Engineer: Which surface does this minibinder cover on its target, a CinA family protein from Eubacteriales?

Target sequence: MDRTEAMAKRVIDTFAARGLTVATAESCTGGLIAKTLTDIAGSSAVFAGACVTYTNEVKERLLGVDPATIARETEVSHACAGEMAAGVRQRLGVDIGVSTTGYAGPGGGTERDPVGTVYIGWSTAQKSGTERFCAPEGSDRSGVREAATLRVLEILLSLGER

Starting binder sequence: SNLTEQQKMDLRYLYSLYDLVEELIGEEEPSAQTTMNILKLIINHSSFSEATKEKFRKVYDFMEENPDLSSKEIKEVLKKVRKLIQEAIDSI

Predicted starting complex, target first:
């Protein structure tokens, strides 16, 4: 069992034991977090669903991300990641919403946020936050997506622990 | 109201951008990049007609061709953008 699969199993088992539900709002990860969670037996008790919001219009339409946030900060930002996580939590009616938005490459990126940068958001009834995650240097597109997925799983496990 | 849910979403979208434009007009040094991002959000939105988008595209192209606009000139662009957004709102 690889590290990511093992972490996903820990997340599912922990959330199931505590009666917690989760949903994902994915942009650059393309649904990989949802796929990784649903590979685990018993995930349906925990994972409610995902919104793959690959365009700015879809982030606004499905998750209620404010277009003014995107205009000021771009979609690859702490603010947008936070709104995506809150939006998916509210819309899917779960305990925990998590999000990813970033540059998986090979194209894209900016001086502020080069390729490999992924903003991760989370939202719960008690606390919310965001993190600027940087994939290991030299990661290709799949590597960025996989690294971001593992980091989201680590955050979820931490949120599921007291 | 006789508005569809899509029309209500489109109005909220346009009102949010309208309010941001008004905030930018009130700033000493409004961001040209934020102004261009507002234009792109409207140009790329599937709900608006090509005739509507073309009005915003002309403003976007002007800004691309003139990357060194003064703050006063950016405010004049923003006043034009505000008017175009209001016209889009009124057409719904």
């Amino acid at each position: 069992m690889d590290r990511t699969e093992a972490m996903a199993k820990r997340v599912i088992d922990t959330f199931a034991a505590r009666g917690l539900t989760v949903a994902t709002a994915e942009s650059c990860t393309g649904g990989l977090i949802a796929k990784t969670l649903t590979d685990i037996a018993g995930s349906s008790a925990v994972f409610a669903g995902a919104c793959v919001t690959y365009t700015n219009e879809v982030k606004e339409r499905l998750l209620g991300v404010d277009p003014a946030t995107i205009a000021r900060e771009t979609e690859v930002s702490h603010a947008c990641a936070g709104e995506m996580a809150a939006g998916v939590r509210q819309r899917l009616g779960v305990d925990i919403g998590v999000s990813t938005t970033g540059y998986a490459g090979p194209g894209g990126g900016t001086e502020r946020d080069p390729v490999g940068t992924v903003y991760i958001g989370w939202s719960t009834a008690q606390k919310s936050g965001t993190e600027r995650f940087c994939a290991p240097e030299g990661s290709d597109r799949s590597g960025v997506r996989e690294a971001a997925t593992l980091r989201v799983l680590e955050i979820l496990l931490s949120l599921g622990e007291r | 109201s006789n508005l569809t849910e899509q029309q209500k979403m489109d109005l909220r979208y346009l009102y949010s951008l309208y309010d941001l434009v008004e905030e930018l007009i009130g700033e000493e040094e409004p961001s040209a990049q934020t102004t261009m991002n507002i234009l792109k959000l409207i140009i790329n939105h599937s709900s608006f007609s090509e005739a509507t988008k073309e009005k915003f595209r002309k403003v976007y192209d002007f800004m691309e061709e003139n990357p060194d606009l003064s703050s006063k000139e950016i405010k004049e662009v923003l006043k034009k953008v505000r008017k175009l957004i209001q016209e889009a709102i009124d057409s719904i």

Analyst: It covers two short helical stretches of the target, one bearing E57, E60 and R61, the other P67, A68, I70, A71 and R72, along with D66 in the loop between them. The binder meets them with its first two helices and a following loop. Every structure and binding effect here is computed, not measured.

Engineer: What does L20E do in the binder's first helix?

Analyst: Predicted affinity decreases sharply. L20 lies against target A68 and R72, whereas the glutamate design has no reliable pose. Even with an arginine nearby, a charge seems a poor substitute for leucine's nonpolar surface.

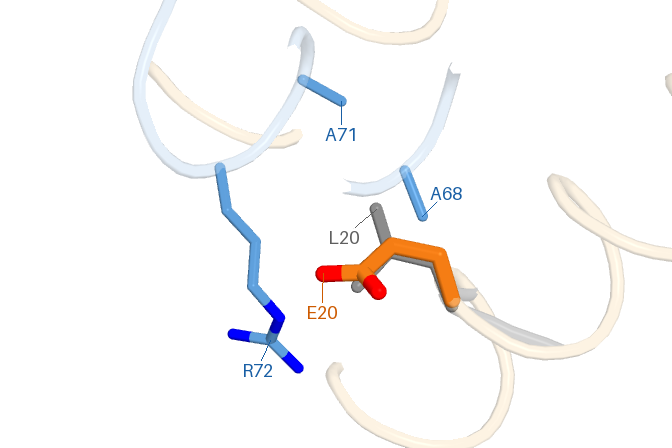
L20E overlaid on the parent pose near A68, A71 and R72, with the old side chain gray, the new one orange and target residues blue. In every panel, a dashed line is a polar contact in that particular model; the text counts only contacts that most of the models share.

Engineer: And E73Q, in the fourth helix?

Analyst: It is predicted to be neutral. Neither side chain makes lasting contact with the target, which probably explains why the charge is dispensable.

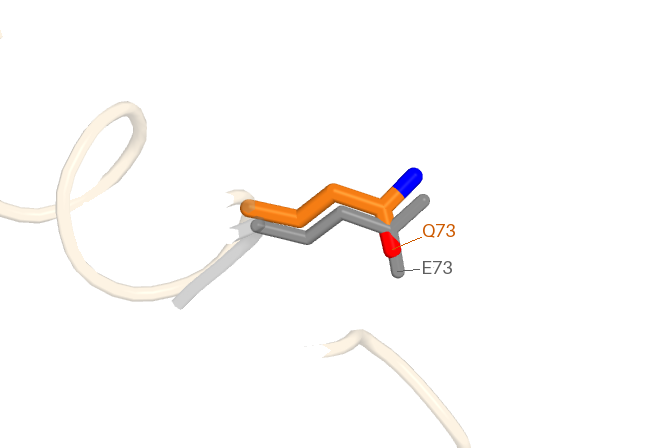
E73Q, with no target residue close enough to draw.

Engineer: How does L20M compare with the parent sequence?

Analyst: It is predicted to be strongly deleterious. Leucine's fit against target A68 and R72 gives way to an uncertain pose. Since methionine is also nonpolar, the site appears to need leucine's branched shape too.

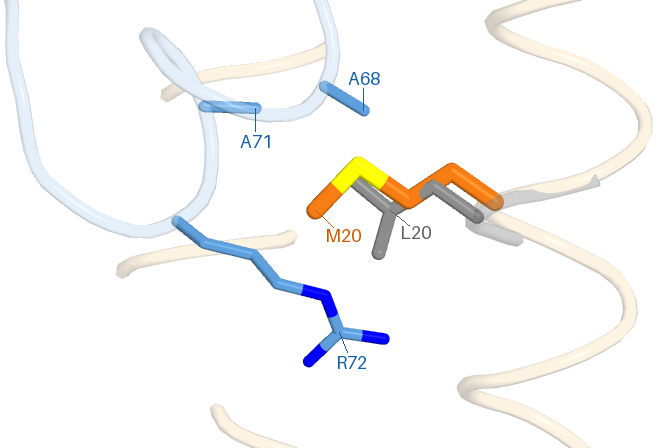
L20M near target A68, A71 and R72.

Engineer: What about E27V, in the loop after the first helix?

Analyst: The predicted effect is strongly negative. E27 only grazes target R72, and valine holds no contact. Binder L20 also loses R72, and T34 loses A71. The acid may help position the arginine, though so faint a contact hardly explains so large a drop.

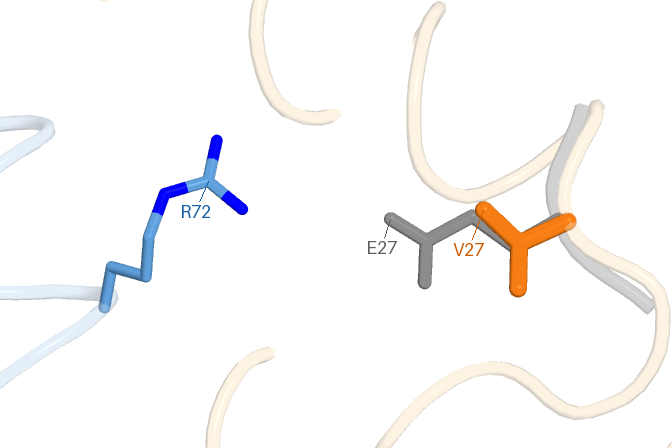
E27V beside target R72.

Engineer: What happens with S46H, in the loop after the second helix?

Analyst: Predicted affinity is essentially unchanged. Histidine keeps serine's backbone and side-chain hydrogen bonds to target E57 and also rests against it. Binder R12 gains a salt bridge to E60, and L41 reaches N56, but these additions bring no clear advantage, so serine stays.

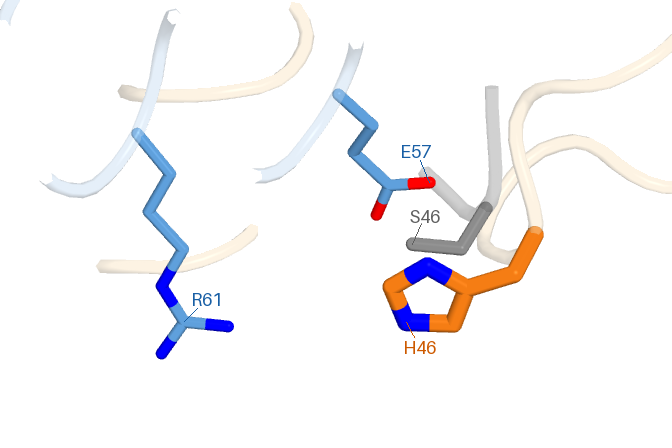
S46H with target E57 and R61.

Engineer: And L17M, in the first helix?

Analyst: It is predicted to diminish binding greatly. L17 sits against the ring of target P67, and with methionine the binder cannot be placed with confidence. A longer, more flexible chain may match that ring poorly.

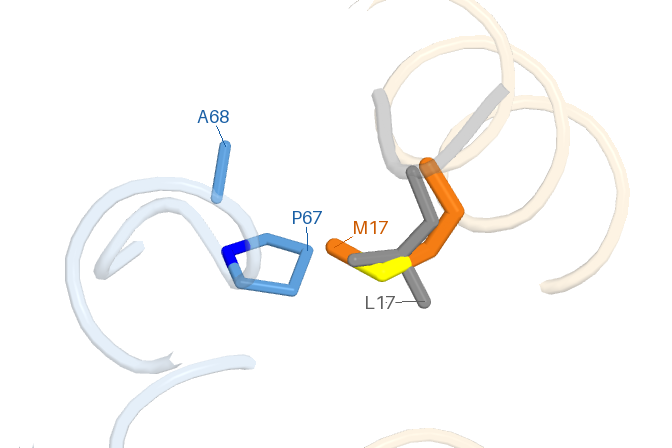
L17M overlaid on the parent pose near target P67 and A68.

Engineer: What does N37F do in the second helix?

Analyst: Predicted affinity decreases steeply. N37 touches target A71 and hydrogen-bonds to its backbone, while the mutant has no dependable pose. Phenylalanine's ring cannot make that bond and may be too bulky for so close an approach.

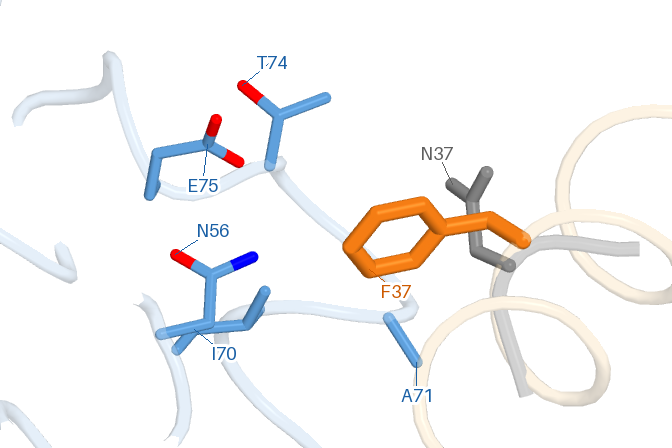
N37F overlaid on the parent pose near target N56, I70, A71, T74 and E75.

Engineer: How does E23L fare in the first helix?

Analyst: The predicted effect is large and negative. E23 forms a salt bridge with target R72, but leucine makes no stable contact. Binder T34, L41 and H45 also lose contacts with A71, I70 and E57, respectively, suggesting that the charge pair steadies the wider interface.

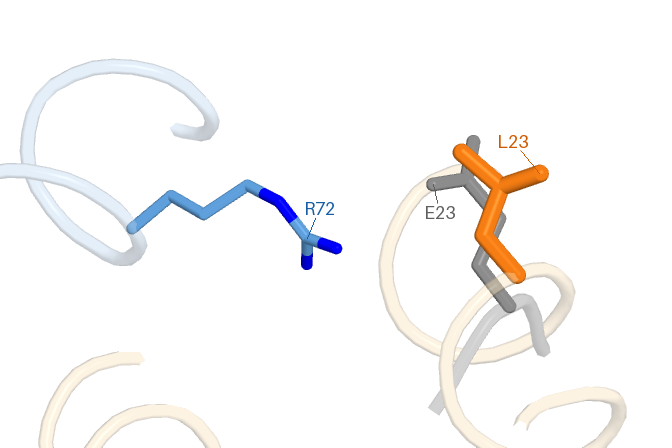
E23L beside target R72.

Engineer: What about L17A?

Analyst: It is predicted to be highly deleterious. Alanine loses leucine's contact with target P67, presumably because it is too short. Together with L17M, this suggests that both reach and shape matter.

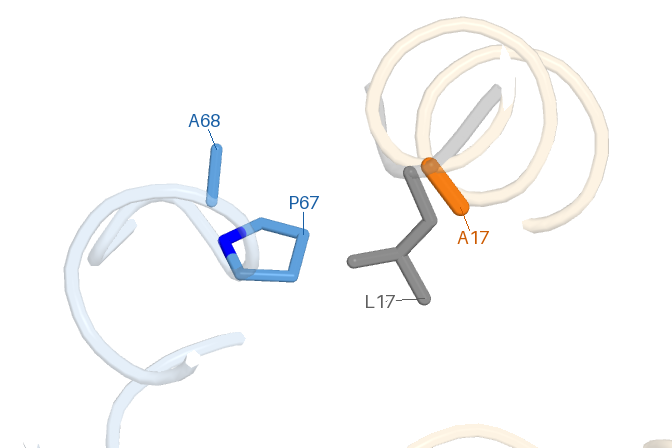
L17A near target P67 and A68.

Engineer: And S16M, one position earlier?

Analyst: Predicted affinity falls a long way. Serine hydrogen-bonds to target D66 and touches P67, and methionine keeps only the latter. Binder Y13 gains a hydrogen bond to E60, but L20 loses R72 and L41 loses I70 and A71. The extra bulk may push the surfaces apart.

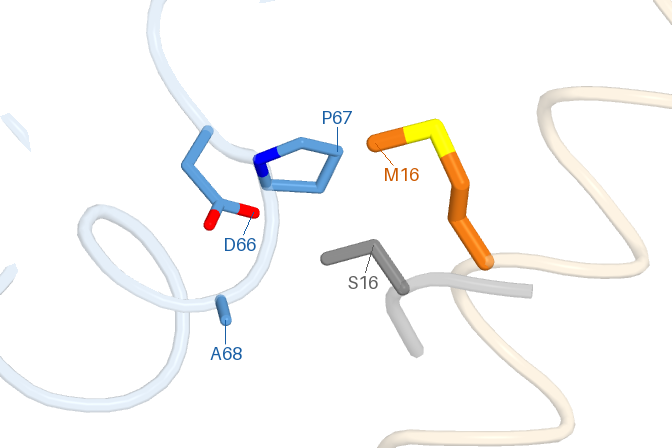
S16M with target D66, P67 and A68.

Engineer: What does S16Q do there?

Analyst: It is predicted to be deleterious, though less severely. Glutamine also stays against target P67 and loses the bond to D66, despite being polar. Serine's short reach seems to put its hydroxyl just where the aspartate can accept it.

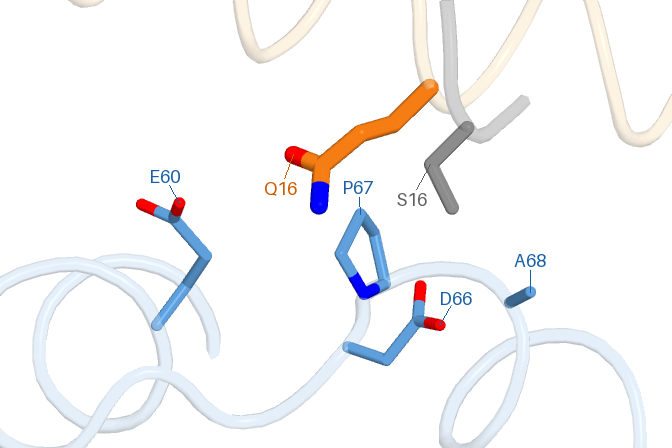
S16Q with target E60, D66, P67 and A68.

Engineer: What about Y13H, also in the first helix?

Analyst: It is predicted to boost binding. Tyrosine lies against target E60 and P67. Histidine keeps those contacts and adds a hydrogen bond to E60, although binder L20 loses touch with R72. The smaller ring plausibly places a donor well for the carboxylate. This design becomes the parent sequence.

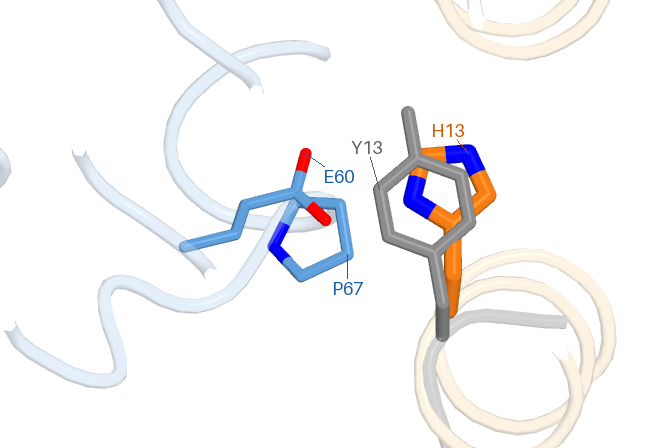
Y13H with target E60 and P67.

Engineer: And H45W, in the loop after the second helix?

Analyst: The predicted effect is positive. In the current parent sequence, H45 just brushes target E57. Tryptophan spreads across E57, E60 and R61, whose nonpolar stems can suit a broad ring. Binder R12 also gains contact with G64, including a hydrogen bond to its backbone, and L20 regains R72. The parent sequence now carries Y13H and H45W.

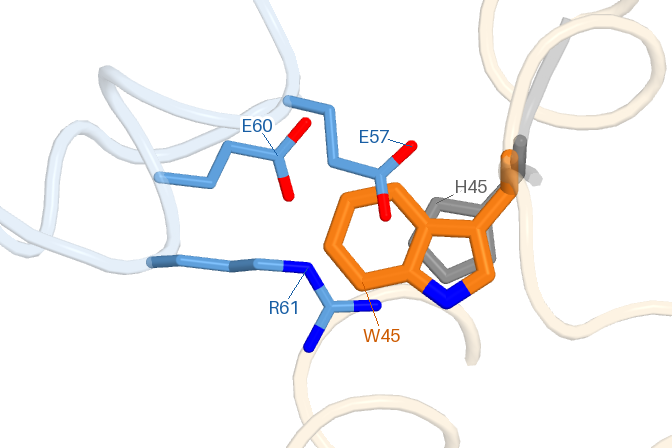
H45W with target E57, E60 and R61.

Engineer: How does E23M do on that background?

Analyst: Predicted affinity decreases. Methionine leans against target R72 but cannot reproduce glutamate's salt bridge. As with leucine, a nonpolar side chain seems unable to make up for the missing charge.

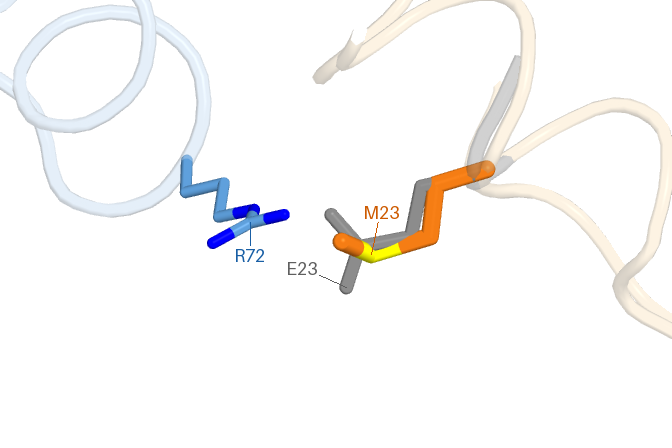
E23M beside target R72.

Engineer: What about L24I, next door?

Analyst: It is predicted to be neutral. Both isomers only skim target R72, so moving the branch probably changes little at the interface. Leucine stays.

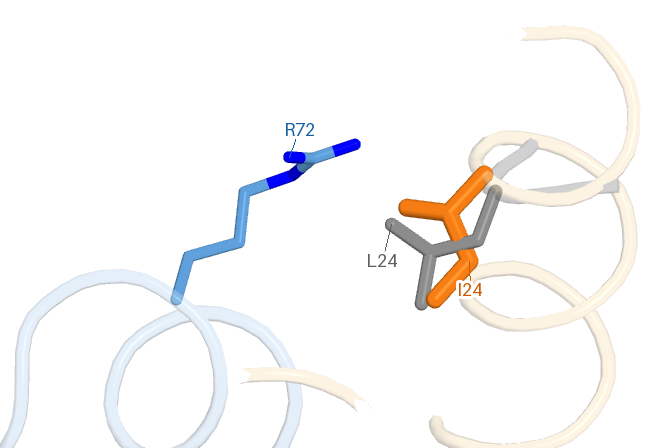
L24I beside target R72.

Engineer: And R12N, in the first helix?

Analyst: Predicted affinity stays about level, and arginine is retained. R12 touches target G64 and bonds to its backbone, whereas asparagine has no persistent contact. Those interactions apparently contribute little, so the gain from H45W more likely comes from the tryptophan itself.

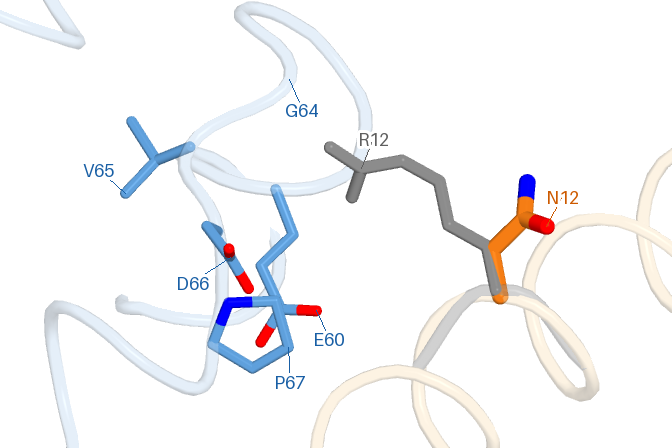
R12N near target E60, G64, V65, D66 and P67.

Engineer: Which design comes out best overall?

Analyst: The one combining Y13H and H45W, which is predicted to bind far better than the start. Its modelled interface is confident, and in it binder E27 joins E23 in forming a salt bridge with target R72.

Final binder sequence: SNLTEQQKMDLRHLYSLYDLVEELIGEEEPSAQTTMNILKLIINWSSFSEATKEKFRKVYDFMEENPDLSSKEIKEVLKKVRKLIQEAIDSI

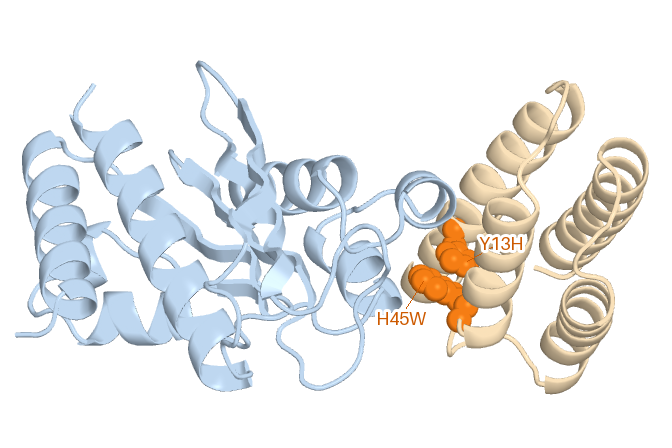
The final complex, with the target pale blue, the binder pale orange and the side chains changed by Y13H and H45W as orange spheres.

Engineer: So what does this target want from a binder?

Analyst: The predictions favor leucines at binder positions 17 and 20, fitted against target P67, A68 and R72. Around them, they favor compact polar side chains, with S16 bonding to target D66 and N37 to the backbone of A71, and acids at 23 and 27 facing R72. Histidine at 13 suits target E60, and a broad aromatic ring at 45 suits the patch of E57, E60 and R61. Binder Q6, M9, T34 and L41 also touch the target, but their preferences are untested. Positions 12, 24, 46 and 73 tolerate the mutations tried.

The predictions argue against reshaping, shortening or adding charge to the central leucines, putting bulk at 16 or 37, and replacing the acids near R72 with nonpolar side chains.